Mutations in a minibinder against CheW

The target was the chemotaxis protein CheW from Alphaproteobacteria.

Target sequence: MSGIGQVVTLGVGDERFAVPVDRVQEILDRRRIARIPNAPAHVLGVIDVRGTGVSVVDLRVVLGLPAAEEDDATRIVVLWLETGRRRAQVALRTDRVFEVAALDGDRVEDVPEAQLLNWDKRLISGIGRRQGEFVTLLDLDRLFDALPESRTADPLDA

Starting binder sequence: SFMELIEELKVIYQALLEKYGGEEEVDLFKIVADYARANGLSEEQTKELFREMLQVELDFLNRRR

The predicted pose of the binder on its target:
């Protein structure tokens, strides 16, 4: 019964993505990101959110797309993640954020395995529509599973 | 009524965003949680209130030109 269709819709290039609204802590304007030495290519660095360092991941790079210049539409979406038994904060840098909305008909379909030939199918939990346009739901837990959970191991040491 | 509470917080939150716009001094989650507790809102009402304020935040950010 309860709709899990309330999402925050994001833009990357001409594509629309969504994350569950319950996973969103807040949305920030672009800001300076402090770099992390030897971080994976998709990890831009860290921002300070009221005294807590939050890692920022470039959504374009995670999706296998070229990086792009920031502009006035660039947003940082701060998210809650469930890692093991803990909640952690992480952020996505995205080209833009559109709205909080329900998906059309509160419907989400599975992604056909033949539809996505790349690793993107591990990052996608489903496909829906918003006002008729396709919206791809991100699998936040899988999207961030590939990241180093802590800084105990340098990528070069692995 | 709950609708009146939503509209009241929208006014307050919009004013906070205008004054501090994008600064970390504005803690959306805490503001909603404190307001919901003060007004005895249910868990479902609190989630709805959060979604409404998140949309206010988005409207503010997207209107900044």
């Amino acid at each position: 019964m309860s709709g899990i269709g309330q999402v925050v819709t994001l833009g990357v290039g001409d594509e629309r993505f969504a994350v569950p609204v319950d996973r969103v802590q807040e949305i920030l304007d672009r800001r300076r990101i402090a770099r992390i030495p030897n971080a994976p290519a998709h990890v831009l660095g860290v921002i300070d959110v009221r005294g807590t360092g939050v890692s920022v991941v470039d959504l374009r790079v995670v999706l296998g797309l070229p990086a792009a210049e920031e502009d006035d539409a660039t947003r940082i979406v701060v998210l809650w993640l469930e890692t093991g038994r803990r909640r952690a904060q992480v952020a996505l840098r995205t080209d833009r954020v559109f709205e909080v909305a329900a998906l059309d008909g509160d419907r989400v379909e599975d992604v056909p395995e033949a539809q996505l030939l790349n690793w993107d199918k591990r990052l996608i939990s489903g496909i829906g529509r918003r006002q008729g346009e396709f919206v791809t739901l991100l699998d936040l837990d899988r999207l961030f599973d590939a990241l180093p959970e802590s800084r105990t191991a340098d990528p070069l040491d692995a | 009524s709950f609708m009146e509470l939503i509209e009241e917080l929208k006014v307050i939150y919009q004013a906070l965003l205008e004054k501090y716009g994008g600064e970390e001094e504005v803690d959306l989650f805490k503001i909603v949680a404190d307001y919901a507790r003060a007004n005895g809102l249910s868990e479902e009402q609190t989630k709805e209130l959060f979604r409404e304020m998140l949309q206010v935040e988005l409207d503010f950010l997207n209107r900044r030109r």

All structures and binding effects described here were computed, and none was measured.

Design 1. Binding with G22W/E24W/F50Y/E57V was predicted to worsen greatly. Binder Trp22 gained packing against target Ile27, Leu28 and Asp29, and binder Tyr50 hydrogen-bonded to the target backbone, but Trp24 found no stable partner. Binder Val57 lost the glutamate's hydrogen bond to the backbone of target Ile27. No single mutation could be blamed.

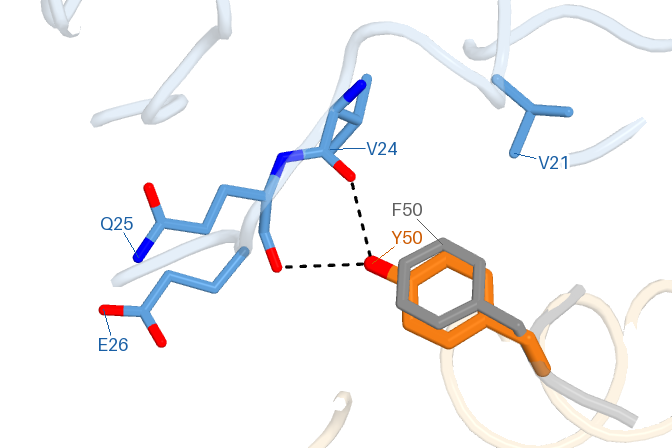
F50Y, with the old side chain in gray, the new one in orange, and target Val21, Val24, Gln25 and Glu26 in blue. Dashes in these pictures mark polar contacts in a single prediction; the discussion ignores those that don't recur across predictions.

Design 2. Against the target, L28D/Q55Y/L61Y/R65K made for a far worse predicted binder. In the parent sequence, Gln55 hydrogen-bonded to the backbone of target Val100, and Leu61 lay against target Ile27, Asp29 and Arg75. The variant could not be placed reliably, so its contacts offered no explanation.

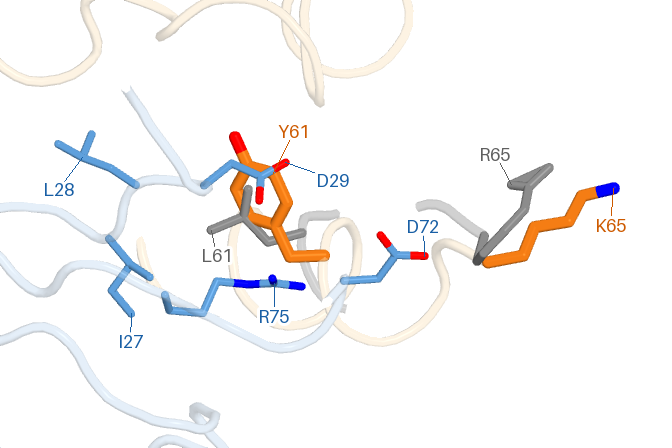
L61Y/R65K with target Ile27, Asp29, Asp72 and Arg75.

Design 3. After E24Q/F50Y/E57I/L58M, the binder was expected to bind more loosely. Its Gln24 and Tyr50 added hydrogen bonds, and its Met58 reached target Val100. Binder Ile57, however, only grazed target Ile27, and its nonpolar side chain could not keep the hydrogen bond there, a possible cost shared with design 1.

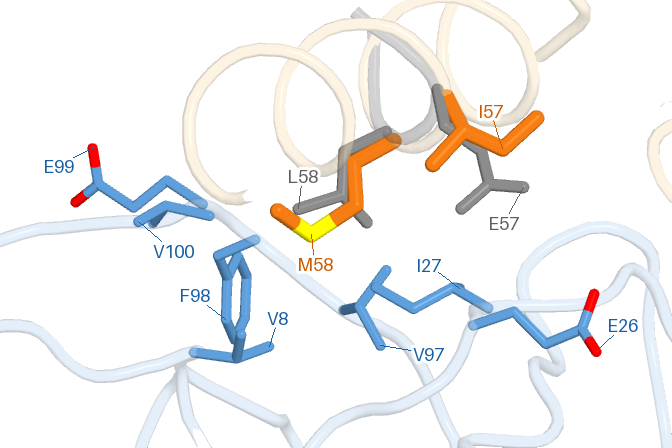
E57I/L58M with target Ile27, Val97, Glu99 and Val100.

Design 4. The L54M variant was expected to bind the target more weakly than the parent sequence. Like leucine, methionine sat against target Val24, Ile27 and Val100, but binder Glu57 lost its hydrogen bond to the target backbone. This hydrophobic patch may have suited branched leucine better than a longer, more flexible chain.

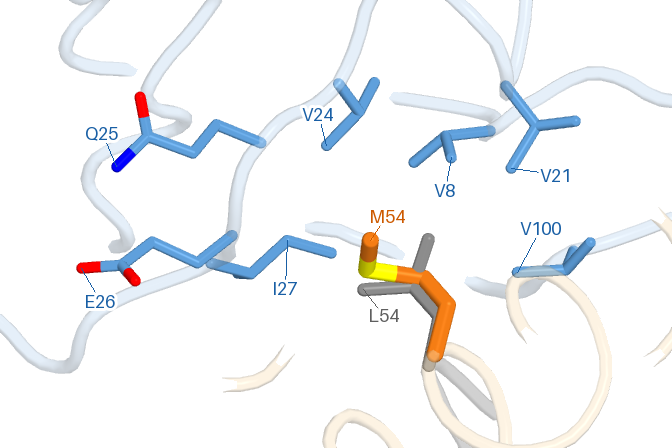
L54M with target Val24, Ile27 and Val100.

Design 5. For this binder, L61W/R64H greatly hindered predicted binding. Binder Trp61 traded leucine's packing on target Ile27 for a hydrogen bond to that residue's backbone, while binder His64 gave up the salt bridge to target Asp29. Either change could have contributed.

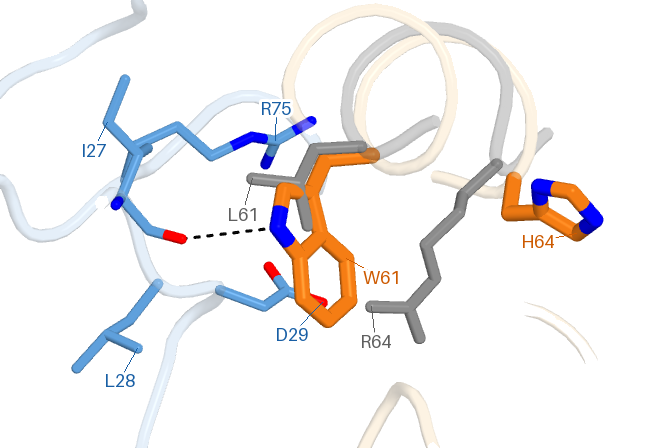
L61W/R64H with target Ile27, Asp29 and Arg75.

Design 6. The modelled interaction of the F29M/R65S variant gained strength over the parent sequence. Binder Phe29 had made no lasting contact, whereas Met29 packed against target Gln25 and Trp80. Binder Ser65 gave up only a glancing contact with target Asp72. The new packing was the likelier source of the gain, which came even though binder Glu57 lost its hydrogen bond to the target backbone. This design became the parent sequence.

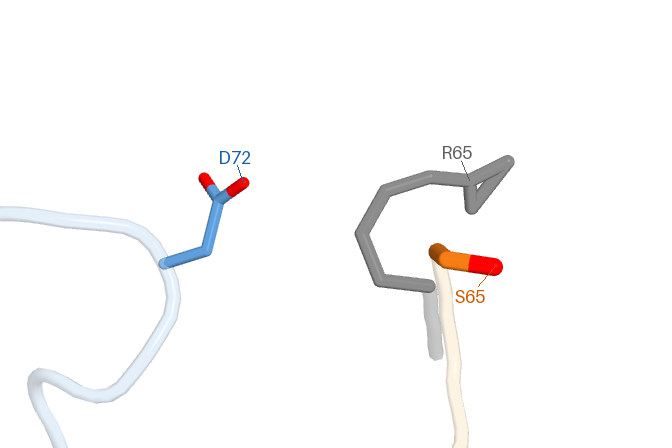
R65S with target Asp72.

Design 7. Binding with D27Q/F50S worsened sharply in the prediction. Binder Gln27 still touched target Arg50 but lacked the charge for aspartate's salt bridge. The small binder Ser50 lost phenylalanine's packing against target Val24 and Gln25. Together these losses apparently outweighed the return of binder Glu57's hydrogen bond.

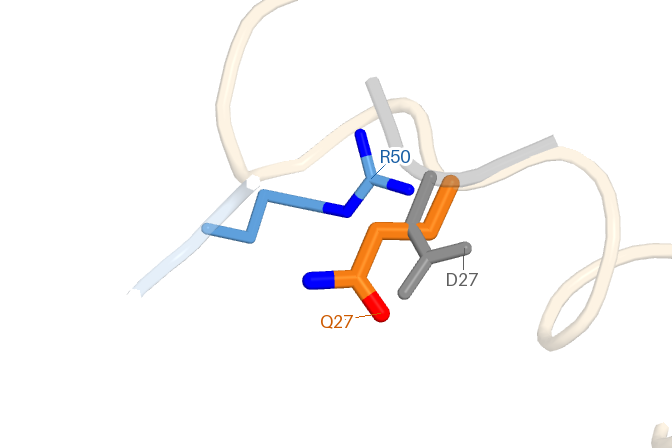
D27Q with target Arg50.

Design 8. Against the target, E24D made for an essentially unchanged binder in the model. The shorter acid kept the salt bridge to target Arg31. It lost a backbone hydrogen bond to target Arg50 but also moved away from the like charge of target Asp48, effects that may have cancelled. The parent sequence was retained.

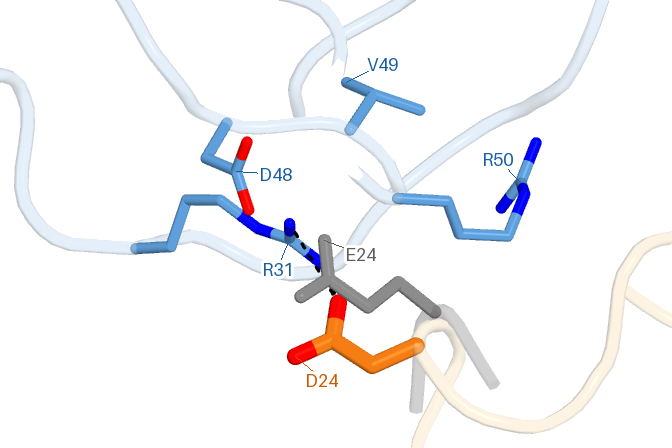
E24D with target Arg31, Asp48 and Arg50.

Design 9. After E24D/E57K/L58I/L61R, the binder was predicted to bind much as before. Its Lys57 and Arg61 formed salt bridges with target Glu26 and Asp29, respectively, while its Asp24 and Ile58 kept their predecessors' main partners. Possibly offsetting the gains, Arg61 lost leucine's packing on target Ile27, and binder Asp27 came near the like charge of target Glu26. The set was not adopted.

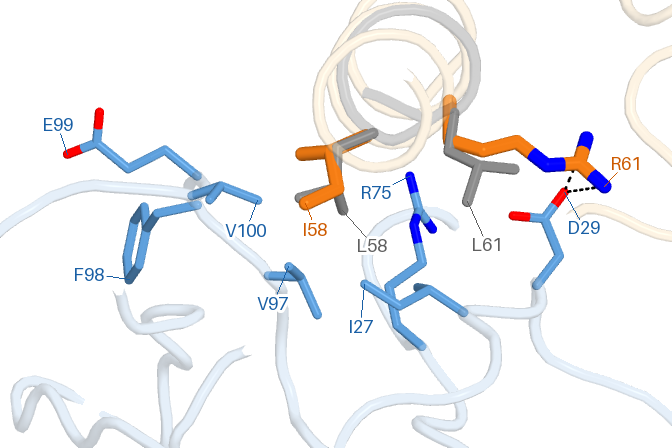
L58I/L61R with target Ile27, Asp29, Arg75 and Val97.

Design 10. Compared with the parent sequence, the E24Q/L61W variant was expected to bind more weakly. Neutral binder Gln24 lost the salt bridge to target Arg31, and binder Trp61 again gave up packing on target Ile27. Both formed hydrogen bonds to the target backbone, which seemingly did not compensate.

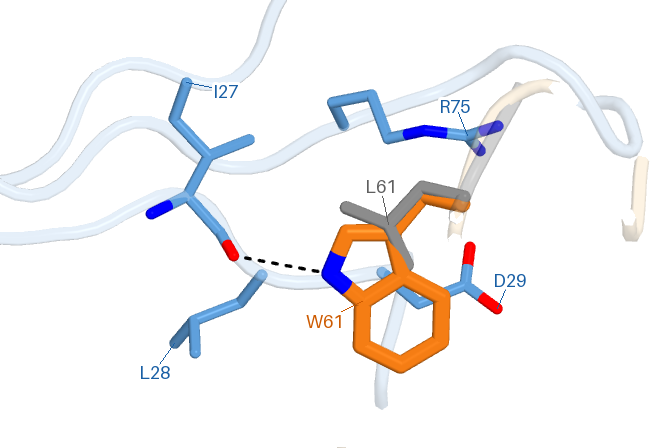
L61W with target Ile27, Asp29 and Arg75.

Design 11. For this binder, E24Q/V26A/L58Y/L61G severely hindered computed binding. No dependable model of the complex emerged. Binder Leu58 and Leu61 had both rested on target Ile27, so a bulky ring at one position and no side chain at the other might have spoiled that fit.

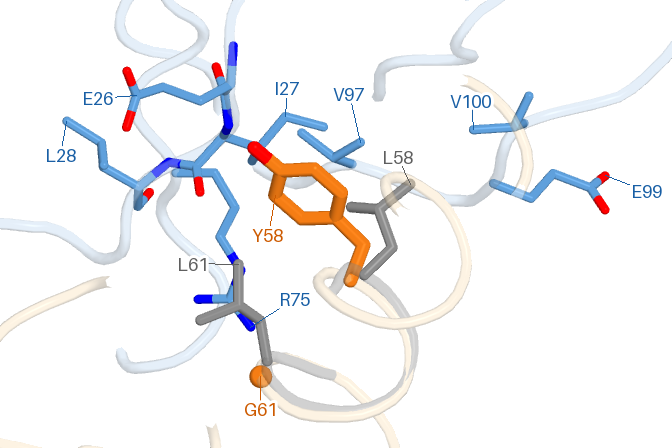
L58Y/L61G, overlaid on the parent sequence's pose, with target Ile27, Arg75, Val97 and Glu99.

Design 12. The interaction made by the E57K variant was predicted to gain strength over the parent sequence. Binder Glu57 had only brushed target Glu26 and Ile27, whereas lysine formed a salt bridge with the first and a hydrogen bond to the backbone of the second. A positively charged hydrogen-bond donor appeared to suit this acidic spot. The mutation was carried forward.

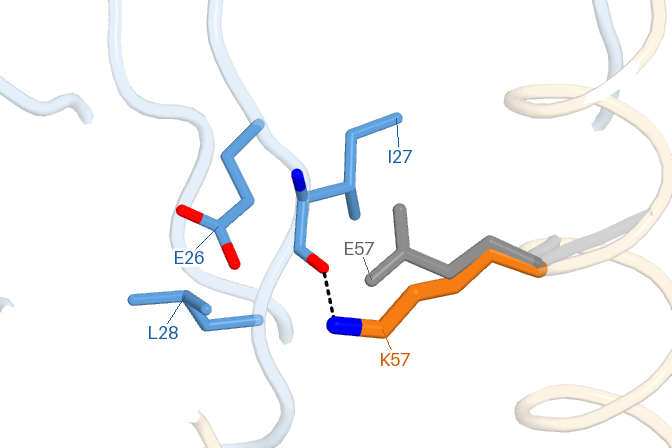
E57K with target Glu26, Ile27 and Leu28.

Design 13. Modelled binding with R51M/K57I worsened. Binder Met51 packed against target Gln6 and Val21 but lost the salt bridge to target Asp22, and binder Ile57 lost both of lysine's polar contacts. Elsewhere, binder Glu23 replaced Glu24 as the partner of target Arg31. Removing two positive charges that faced target acids was a plausible cause.

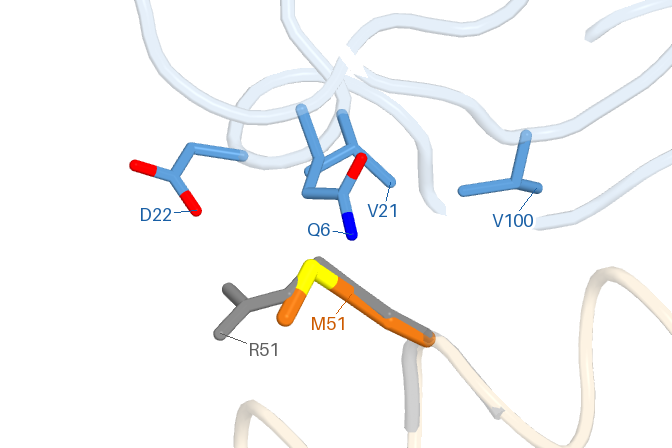
R51M with target Gln6, Val21 and Asp22.

Design 14. Against the target, D27L/K47R/L54A/L61M made for a worse predicted binder. Binder Leu27 lost the salt bridge to target Arg50, Ala54 shed most of leucine's hydrophobic packing, and binder Glu24 lost its pairing with target Arg31. Binder Met61 kept leucine's contacts and added target Leu28, while binder Arg47 hardly reached target Asp22. The losses presumably dominated.

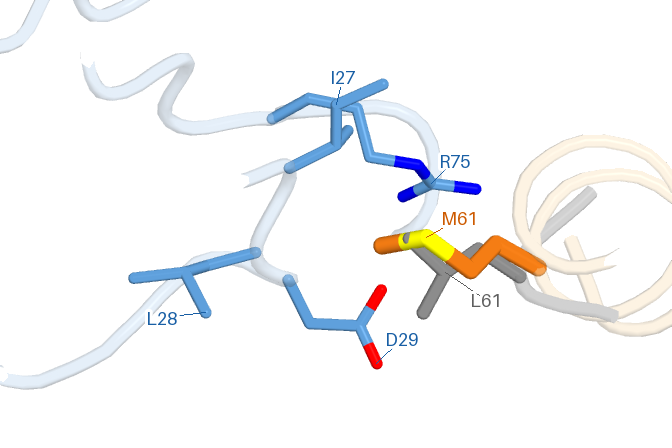
L61M with target Ile27, Leu28, Asp29 and Arg75.

Design 15. After E24D/M29E, the binder was expected to bind about as before. Its Asp24 kept the salt bridge to target Arg31, and its Glu29 exchanged packing on target Gln25 for a hydrogen bond to target Trp80, perhaps an even trade. The parent sequence stayed in place.

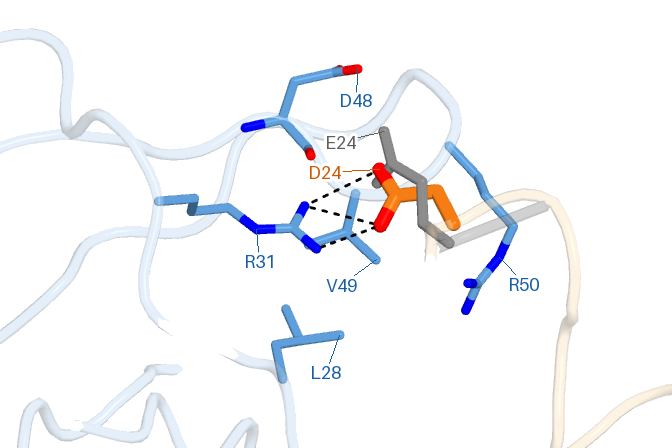
E24D with target Leu28, Arg31, Asp48 and Arg50.

Design 16. The G22D variant was expected to bind about as tightly as the parent sequence. Where glycine had made no stable contact, binder Asp22 hydrogen-bonded to the backbone of target Asp29 and paired with target Arg31. Binder Glu24 lost its own bridge to that arginine, so one acid seemed simply to replace another. The mutation was not kept.

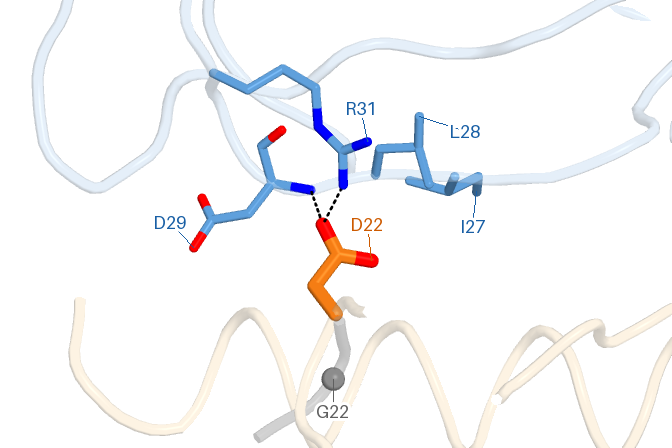
G22D with target Asp29 and Arg31.

Design 17. For this binder, E24D/L58I/R64P/S65R helped predicted binding. Binder Arg65 replaced serine's contacts with target Asp72 and Arg75 by a salt bridge to target Asp29, although it lay near the like charge of Arg75. Binder Leu61 gained packing on target Leu28. The binder's Asp24 and Ile58 largely preserved existing contacts, and its position 64 had no steady partner before or after. The new bridge may have helped, but it was not tested alone. All four mutations entered the parent sequence.

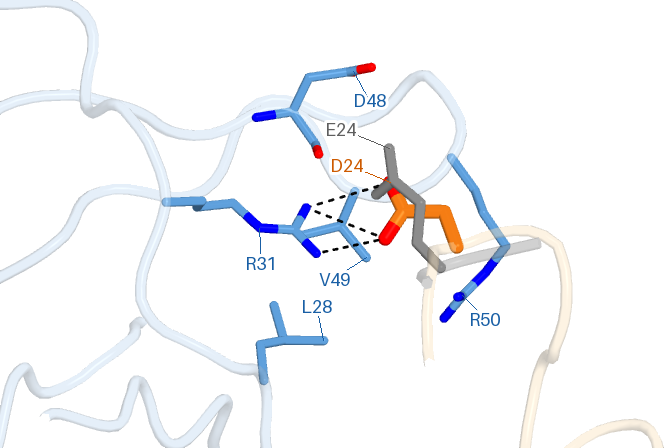
E24D with target Arg31, Asp48, Val49 and Arg50.

Design 18. The computed interaction of the L9N variant roughly kept the strength of the parent sequence. Neither residue at this position in the binder's first helix engaged the target. A salt bridge appeared between binder Lys47 and target Asp22 without evident benefit, and the mutation was left out.

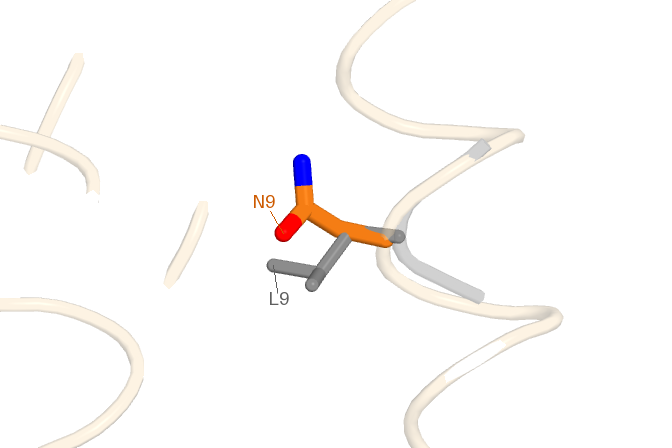
L9N, with no target residue near enough to be drawn.

Design 17 was the best overall and was predicted to bind far better than the starting sequence, from which it differed by E24D/F29M/E57K/L58I/R64P.

Final sequence: SFMELIEELKVIYQALLEKYGGEDEVDLMKIVADYARANGLSEEQTKELFREMLQVKIDFLNRPR

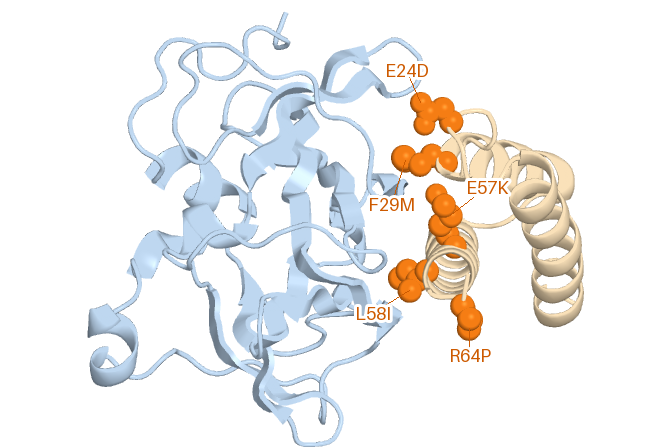
The whole final complex, with the target in pale blue, the binder in pale orange and side chains that differ from the start as orange spheres.

The predictions favored a hydrophobic face on the binder's third helix, laid against the target's strands. Binder Leu54, Leu58 or Ile58, and Leu61 surrounded target Ile27, while binder Phe50 covered target Val24 and Gln25. From the second helix, binder Met29 reached target Gln25 and Trp80, though glutamate also seemed tolerated there. Binder Gln55 and Asn62 hydrogen-bonded to the backbone of target Val100 and Val97, respectively.

Around that core, the predictions favored complementary charges: an acid at binder position 24 for target Arg31, binder Asp27 for target Arg50, binder Arg51 for target Asp22, and binder Arg65 for target Asp29. Lysine at binder position 57 had the clearest individual support, although the final model retained only its hydrogen bond to the backbone of target Ile27.

The predictions disfavored methionine at binder position 54, and an extra acid for target Arg31 brought no gain. On the weaker evidence of combined mutations, they also argued against giving the binder an aromatic residue at 61, valine or isoleucine at 57, tyrosine at 50, very small residues in the hydrophobic face, or neutral residues at 27 and 51.